The target was small nuclear ribonucleoprotein Sm D2, from saccharomyceta, with the sequence: MDAPDYEFSQGPLRLLATAVQQDKKVLVSLRNTHKLVASVKAFDKHCNMVLENVKEFWYDGEDGNKALRERYTAKMFLRGDSVVLVLHHE

The starting binder was an antibody Fv, with heavy and light variable domains as follows: VH: QVQLQQSGPELVRPGVSVKISCKGSGYNFTEGFMHWVKQSHAKSLEWIGVFYPLVDFKNYNQKFKGRATMTVDKSSSTAYMELARLTSEDSAIYYCARGPDDGEEDFLFDYWGQGTSVTVSS VL: DIVLTQSPASLAVSLGQRATISCRASESVSLNGLQLMNWFQQKPGQPPKLLISAASKLVSGVPARFIGSGSGTDFSLNIHPVEEDDTAMYFCQQLLLGPFTFGGGTKLEIK

Computed backbone of the complex, before any changes:
């Protein structure tokens, strides 16, 4: 009983566990400036994630000439070391 | 060059709502996070929530969920925060604050509005 | 919620000396080596001003005498040498996990 709580008590793991349990979408901010809005299907203790229905957003180009890009990916494996911030989507 | 201009002071009675505006200029309004923060006279700062206009994403501090409503008008680059069912405990200065959307600095609160004083008096 | 405990609550320091403000988090605010801790200065009648991000990154335009350090749960802001203009409240803030909480503040006065 206490061992699962210990693994899920650290930082983003609590948030990811809740997102899976409650089928909540998350916003994931990445080191490369991209933003993901997705459902979390699975995760591990390193914040590696299997994401579904991923909408990815980023800007391409320089200041004054940026273009917003969007991409849909049905399923994605995301490495935890690229993650800066995770929030539940409400 | 980034500036956040908030609406003026509010003096209200208990039980009503207040809606505070925050107009952003000097940057592309969809290229940043907009946070709201409460500061009571005797207490530290309290985070209310964040709105990310690019994707209409929002997340609330549970303490304020159900009473606070954040919205934006992208065409006027203005964010709003409405707080309902006010009590004297809600008397405070309310700030908007911007965070960039450039990756590792997404969590910054680098520019702040001047603050909006809300006084709830019976 | 991640609780941030600042100490001391107030501090009086002689001009030219060192002020040390600590911030202890109830759980680690580290994500893959990134320390998600900010420091703010707030003077009366003004909004908070960001001084330090990511525990130790000095914000552009902030004097180098402001030095942030720490990792995990233990963080500090050092001001050396303290100048008259440093009279203010100082706050830490974590951004690992929402709600993004702040410390209770430390009042610095020049004696």
């Amino acid at each position: 009983m206490d061992a699962p709580d210990y693994e899920f008590s650290q930082g983003p793991l609590r948030l990811l566990a809740t997102a899976v349990q409650q089928d909540k979408k998350v916003l994931v901010s990445l080191r490369n400036t991209h933003k993901l809005v997705a459902s979390v299907k699975a995760f591990d203790k390193h914040c590696n994630m299997v994401l579904e229905n991923v909408k990815e957003f980023w800007y391409d180009g320089e200041d004054g000439n940026k273009a917003l890009r969007e991409r849909y990916t049905a399923k994605m494996f995301l490495r935890g070391d690229s993650v800066v911030l995770v929030l539940h989507h409400e | 060059q980034v500036q956040l201009q908030q609406s003026g002071p509010e003096l209200v009675r208990p039980g009503v709502s207040v809606k505070i505006s925050c107009k952003g200029s000097g940057y592309n309004f969809t290229e940043g996070f907009m946070h709201w923060v409460k500061q009571s006279h005797a207490k530290s700062l309290e985070w209310i929530g964040v709105f990310y206009p690019l994707v209409d994403f929002k997340n609330y501090n549970q303490k304020f969920k159900g009473r606070a409503t954040m919205t934006v008008d992208k065409s006027s680059s203005t964010a709003y925060m409405e707080l309902a069912r006010l009590t004297s405990e809600d008397s405070a200065i309310y700030y908007c604050a911007r965070g960039p959307d450039d990756g590792e600095e997404d969590f910054l609160f680098d520019y702040w509005g001047q603050g909006t004083s809300v006084t709830v008096s019976s | 919620d991640i609780v941030l405990t600042q100490s001391p609550a107030s501090l009086a320091v002689s001009l030219g000396q060192r002020a040390t403000i600590s911030c202890r988090a109830s759980e680690s605010v580290s994500l893959n080596g990134l320390q998600l801790m900010n420091w703010f200065q707030q003077k009366p009648g003004q909004p908070p001003k960001l001084l330090i991000s990511a525990a130790s990154k000095l914000v552009s335009g902030v004097p180098a005498r402001f030095i942030g350090s720490g990792s995990g749960t233990d963080f500090s802001l050092n001001i050396h040498p303290v100048e008259e203009d440093d009279t203010a409240m100082y706050f830490c803030q974590q951004l690992l996990l929402g709600p993004f909480t702040f410390g209770g503040g430390t009042k610095l006065e020049i004696k």

Residues are numbered sequentially along each chain, not by an antibody convention. All structures were computed, and every change in binding described here is a prediction rather than a measurement.

The site centred on the target's strands, where Leu27, Val84, Leu85 and Leu87 offered a hydrophobic surface beside the charged Lys35. Heavy Phe33, Tyr52, Phe57 and Phe107 and light Phe100 covered this surface, while heavy Asp106 formed a salt bridge with target Lys35. The light chain also reached the target helix bearing Pro12, Arg14 and Leu15, and CDR-H2 ran alongside the target's C-terminal residues, His88 to Glu90. Each mutant was compared with the parent sequence, meaning the best design at that point.

Light L97I, in CDR-L3, left predicted affinity essentially unchanged and was not kept. Leucine had rested against target Arg14 and Leu15, whereas isoleucine, the same size but branched nearer the backbone, retained only Leu15. The packing against Arg14 therefore appeared dispensable.

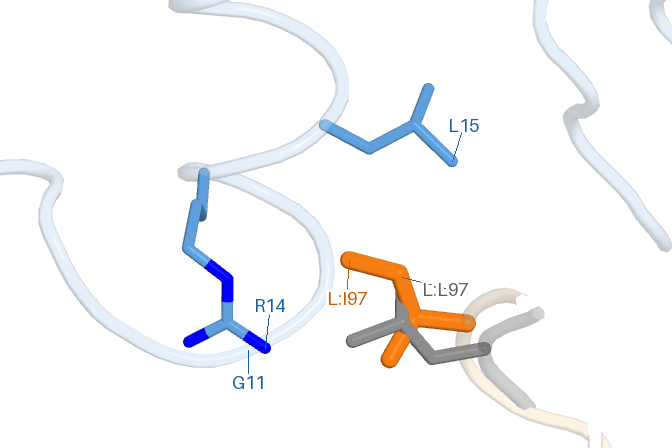
Light L97I is shown with the old side chain in gray, the new one in orange, and target Gly11, Arg14 and Leu15 in blue. In every panel, a dashed line is a polar contact in that particular model; the text counts only contacts that most of the models share.

The CDR-L1 substitution light L34Y was predicted to be harmless, without earning a place in the parent sequence. Tyrosine packed against target Arg31, which leucine had only grazed, but light Leu31 lost contact with target Val83. The two changes may have cancelled.

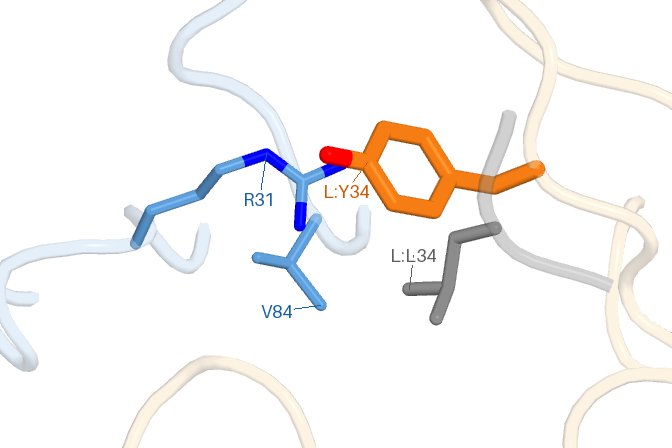
Light L34Y is shown beside target Arg31 and Val84.

Heavy D110F, in CDR-H3, was favored by the calculation and was carried forward. Neither residue made steady contact with the target, so any benefit was presumably indirect, perhaps through the loop's conformation. Heavy Phe107 gained packing against target Leu85, while heavy Tyr52 left target Leu27, and hydrogen bonds from heavy Asp101 and Asp106 to target Lys35 and Ser29, respectively, disappeared. These shifts did not clearly explain the gain.

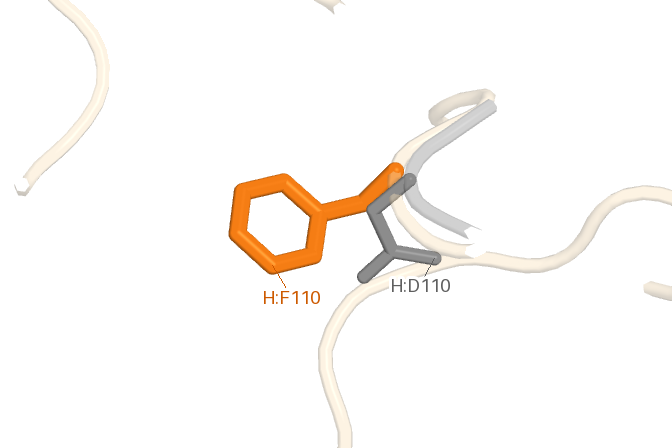
Heavy D110F is shown with no target residue near enough to draw.

With light L31F, in CDR-L1, predicted affinity held steady and the parent sequence stood. Leucine had by now settled against target Cys47, and the larger ring added Pro12 and Val83. Among neighbouring changes, however, light Asn32 lost its hydrogen bond to the backbone of target His46, possibly offsetting the wider coverage.

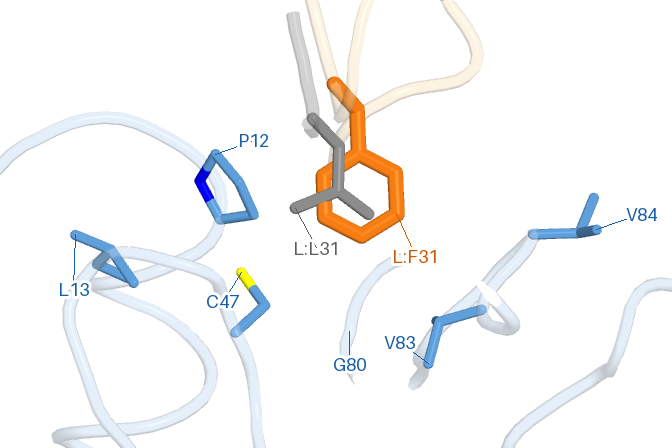
Light L31F is shown among target residues including Pro12, Cys47 and Val83.

Light L97F was expected to enhance affinity and joined heavy D110F in the parent sequence. Where leucine had touched target Arg14 and Leu15, phenylalanine lay against Pro12, Leu13, Leu15 and Val86, spanning helix and strand. Elsewhere, the gains included a salt bridge from heavy Lys65 to target Glu90. Since isoleucine had offered nothing here, the ring's greater reach across nonpolar side chains was the likely advantage.

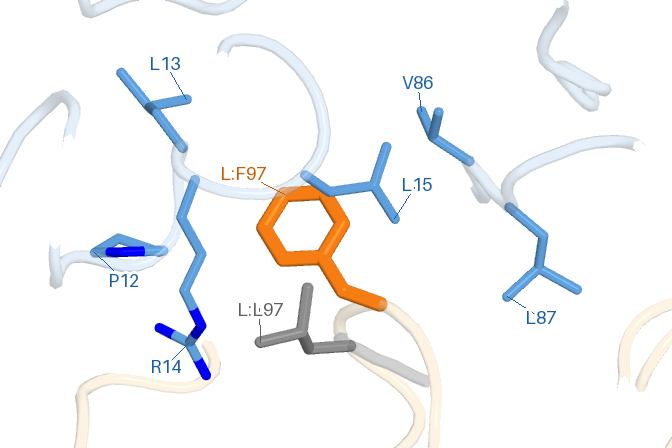
Light L97F is shown with target Pro12, Leu13, Arg14, Leu15, Val86 and Leu87.

Predicted affinity fell with heavy N59L, in CDR-H2, and the mutant was discarded. Asparagine had hydrogen-bonded to the backbone of target His88. Leucine, whose side chain cannot do so, packed against target Leu87 and Glu90 instead, and the backbone hydrogen bond between heavy Lys58 and target Glu90 also went. Nonpolar contact seemed a poor replacement for the well-placed amide.

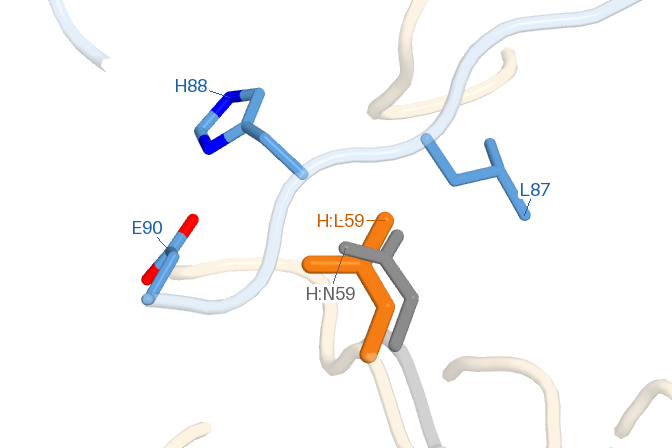
Heavy N59L is shown next to target Leu87, His88 and Glu90.

The calculation was indifferent to heavy F107I, in CDR-H3, so phenylalanine stayed. Its ring had covered target Val84 and Leu85, whereas isoleucine found no lasting partner. The salt bridge from heavy Asp106 to target Lys35 was also lost. New contacts, including a salt bridge from heavy Glu31 to target Lys66, may have compensated.

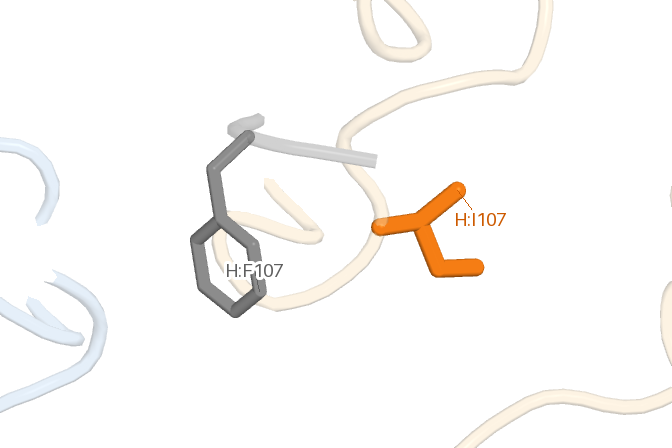
Heavy F107I is shown with the old binder laid onto the new pose and no target residue close enough to draw.

Heavy D56L, in CDR-H2, was predicted to be neutral and was set aside. Both side chains merely brushed target His89, leaving leucine little to bury. The salt bridge between heavy Lys65 and target Glu90 vanished at no evident cost.

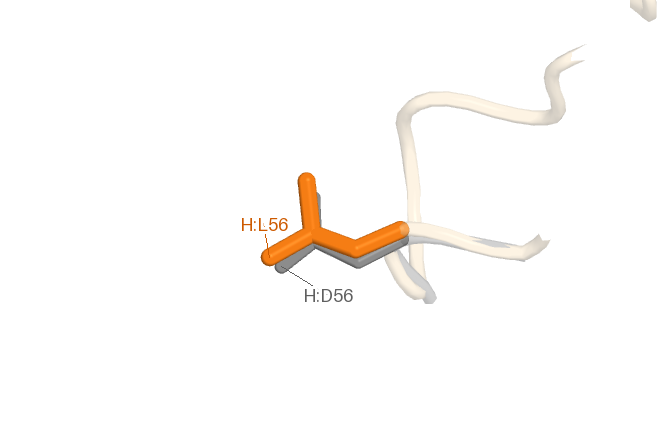
Heavy D56L is shown without target residues, none being close enough.

At the adjacent position, heavy V55L made no appreciable difference to predicted affinity and was not adopted. Leucine preserved valine's contact with target Phe57 and extended to target Lys35, but heavy Tyr52 lost its own contact with that lysine. Packing appeared to have been redistributed more than increased.

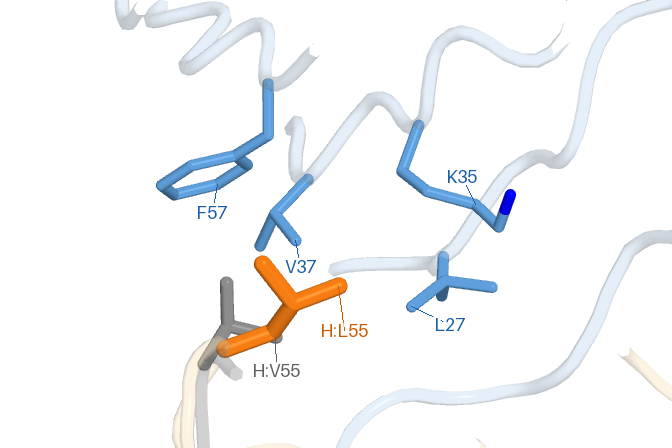
Heavy V55L is shown with target Leu27, Lys35, Val37 and Phe57.

Heavy F57L, also in CDR-H2, was predicted to stabilize the complex and entered the parent sequence. Leucine kept the ring's contacts with target Leu27, Leu87 and His89 while giving up His88. Heavy Tyr52 returned to target Leu27, and heavy Val55 gained packing against target Val37 and a backbone hydrogen bond to His89. The smaller side chain may have let the loop settle more closely, outweighing losses that included the backbone bond from heavy Lys58 to target Glu90.

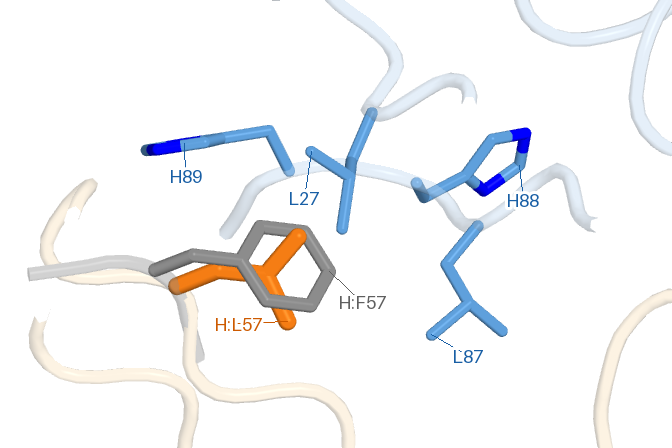
Heavy F57L is shown against target Leu27, Leu87, His88 and His89.

The CDR-H3 mutant heavy D106G was disfavored by the calculation and dropped. Aspartate had paired with target Lys35, and glycine supplied no contact in its place. The salt bridge from heavy Asp102 to target Lys66 and packing at target Val83 and Val84 were lost too. Because heavy F107I had tolerated losing the Lys35 bridge, added loop flexibility from glycine may have shared the blame.

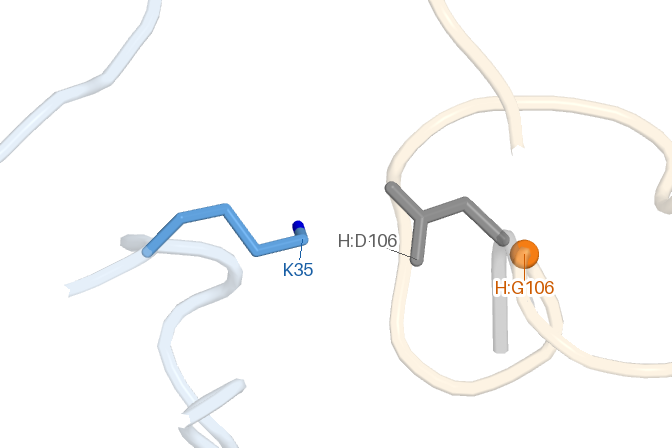
Heavy D106G is shown opposite target Lys35.

Heavy D56H was expected neither to enhance nor to reduce affinity, and aspartate remained. Histidine only skimmed target His89 and Glu90, much as aspartate had skimmed His89. Together with the leucine mutant, this suggested a tolerant position at the rim.

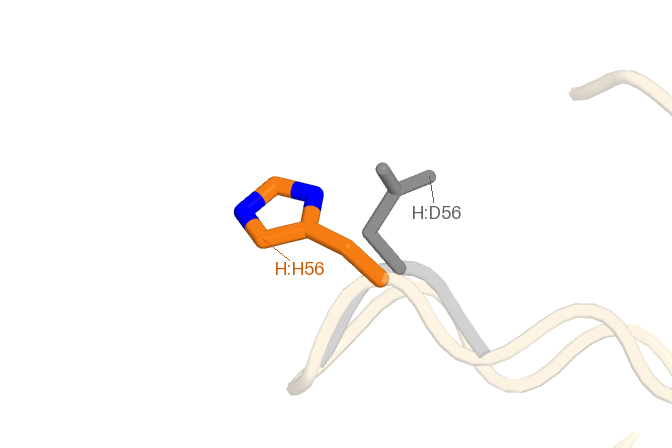
Heavy D56H is shown with no target residue within drawing distance.

Predicted affinity was also about level after light S28M, in CDR-L1, which was not retained. Methionine, despite its length, engaged target Pro12 no more than serine had, and a new contact between heavy Leu54 and target Tyr59 brought no apparent benefit.

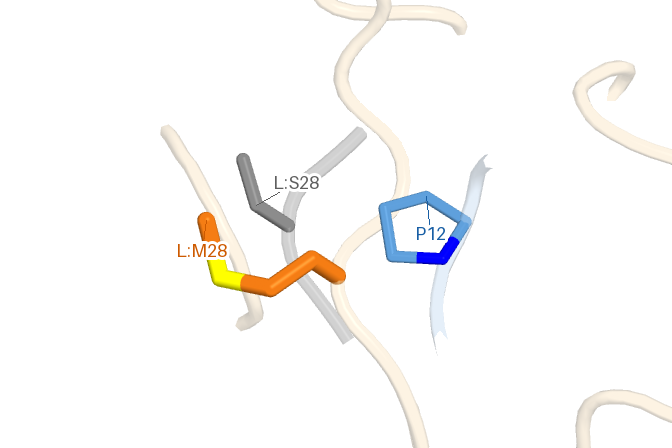
Light S28M is shown near target Pro12.

Heavy F33Y, in CDR-H1, was predicted to be harmful and was rejected. Both rings lay against target Leu27, Lys35 and Leu85, so the contacts did not explain the result. One possibility is that the added hydroxyl shed its water in largely nonpolar surroundings without gaining a hydrogen bond in return.

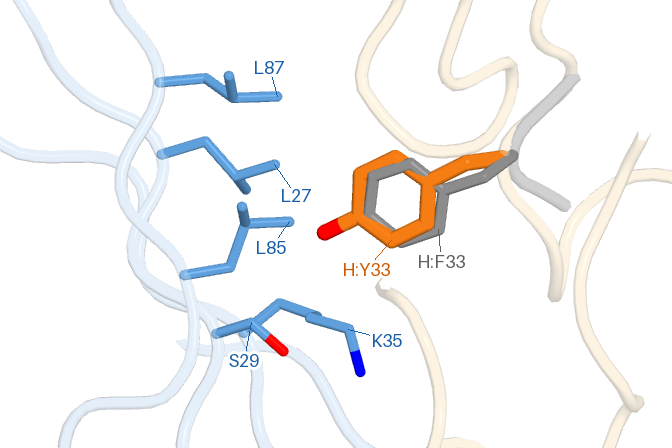
Heavy F33Y is shown among target Leu27, Ser29, Lys35, Leu85 and Leu87.

In CDR-H2, heavy Y52S was expected to reduce affinity, so tyrosine was kept. Its ring had packed against target Leu27 and Lys35, whereas the short serine held neither, and heavy Leu57 also came away from target Leu87. Heavy Val55 picked up contact with target Leu27, but apparently could not replace the missing bulk.

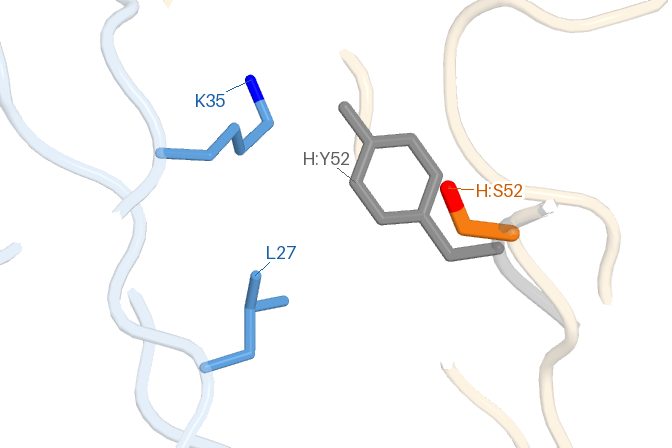
Heavy Y52S is shown with target Leu27 and Lys35.

Heavy D102S, in CDR-H3, was predicted to be harmless but no improvement, and the parent sequence was unchanged. Aspartate's salt bridge with target Lys66 gave way to a glancing contact from serine. That ion pair probably contributed little, as is common where water competes for both charges.

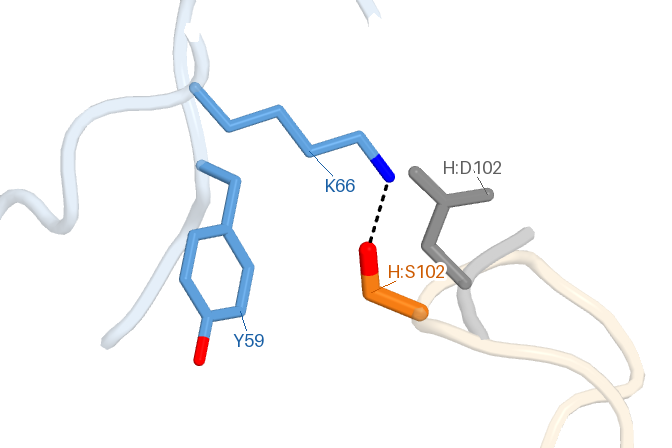
Heavy D102S is shown beside target Tyr59 and Lys66.

Heavy F33D was predicted to destabilize the complex severely and was discarded. Aspartate kept none of the ring's contacts with target Leu27, Lys35 and Leu85, and the binder shifted on the target. Heavy Leu57 lost target Leu87, and heavy Glu104 came near the like-charged target Asp63. Read alongside the tyrosine mutant, this suggested that the position tolerated polarity poorly, and a short, charged side chain far less, even with a lysine nearby.

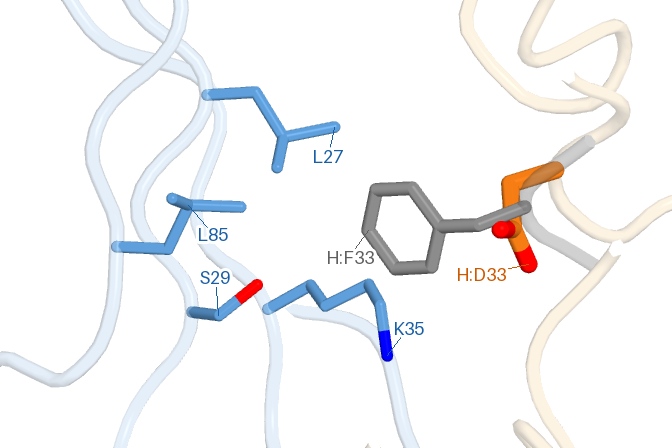
Heavy F33D is shown with target Leu27, Ser29, Lys35 and Leu85.

Heavy K58A, in CDR-H2, left predicted affinity where it was and was not carried forward. In this parent sequence lysine had only marginal contact with target Glu90, and alanine had no steady contact, so there was seemingly little to lose.

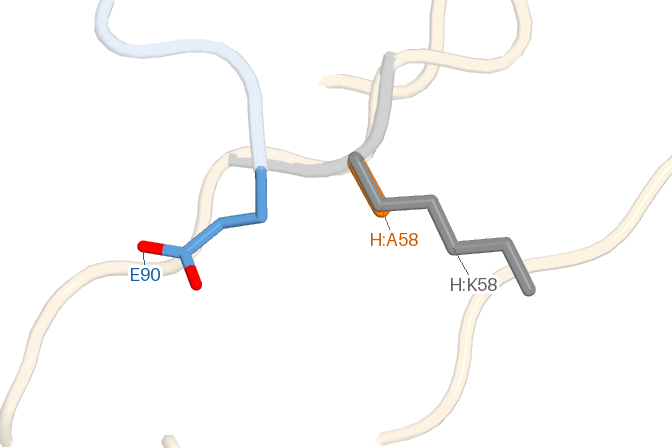
Heavy K58A is shown near target Glu90.

The best design overall combined heavy D110F, light L97F and heavy F57L. The calculation favored it strongly over the starting Fv, and its interface was predicted with confidence. Its sequence was: VH: QVQLQQSGPELVRPGVSVKISCKGSGYNFTEGFMHWVKQSHAKSLEWIGVFYPLVDLKNYNQKFKGRATMTVDKSSSTAYMELARLTSEDSAIYYCARGPDDGEEDFLFFYWGQGTSVTVSS VL: DIVLTQSPASLAVSLGQRATISCRASESVSLNGLQLMNWFQQKPGQPPKLLISAASKLVSGVPARFIGSGSGTDFSLNIHPVEEDDTAMYFCQQLLFGPFTFGGGTKLEIK

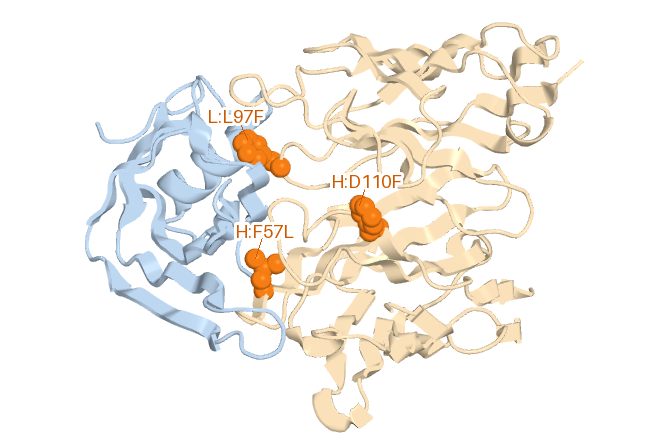
The whole final complex is shown with the target in pale blue, the binder in pale orange, and the side chains that differ from the start as orange spheres.

Taken together, the predictions favored a binder that covered target Leu27, Leu85 and Leu87, and the neighbouring Lys35, with well-fitted hydrophobic and aromatic side chains. This meant phenylalanine at heavy 33, a bulky ring such as tyrosine at heavy 52, and leucine in preference to phenylalanine at heavy 57. At light 97, phenylalanine linked the target helix to Val86 and was preferred to a smaller aliphatic residue. The polar residues worth preserving were heavy Asn59, bonded to the backbone of target His88, and heavy Asp106, paired with target Lys35. Phenylalanine was also favored over aspartate at heavy 110, although it had no steady contact with the target.

The predictions argued against adding a hydroxyl or a negative charge at heavy 33, shortening heavy 52 to serine, trading the amide at heavy 59 for a hydrocarbon, or placing glycine at heavy 106. Substitutions at heavy 56, 58 and 102 and light 28 made little difference, as did isoleucine at heavy 107 and extra bulk at heavy 55 or light 31 and 34. On this target, predicted affinity appeared to depend more on how a side chain fitted its particular patch than on its size or hydrophobicity alone.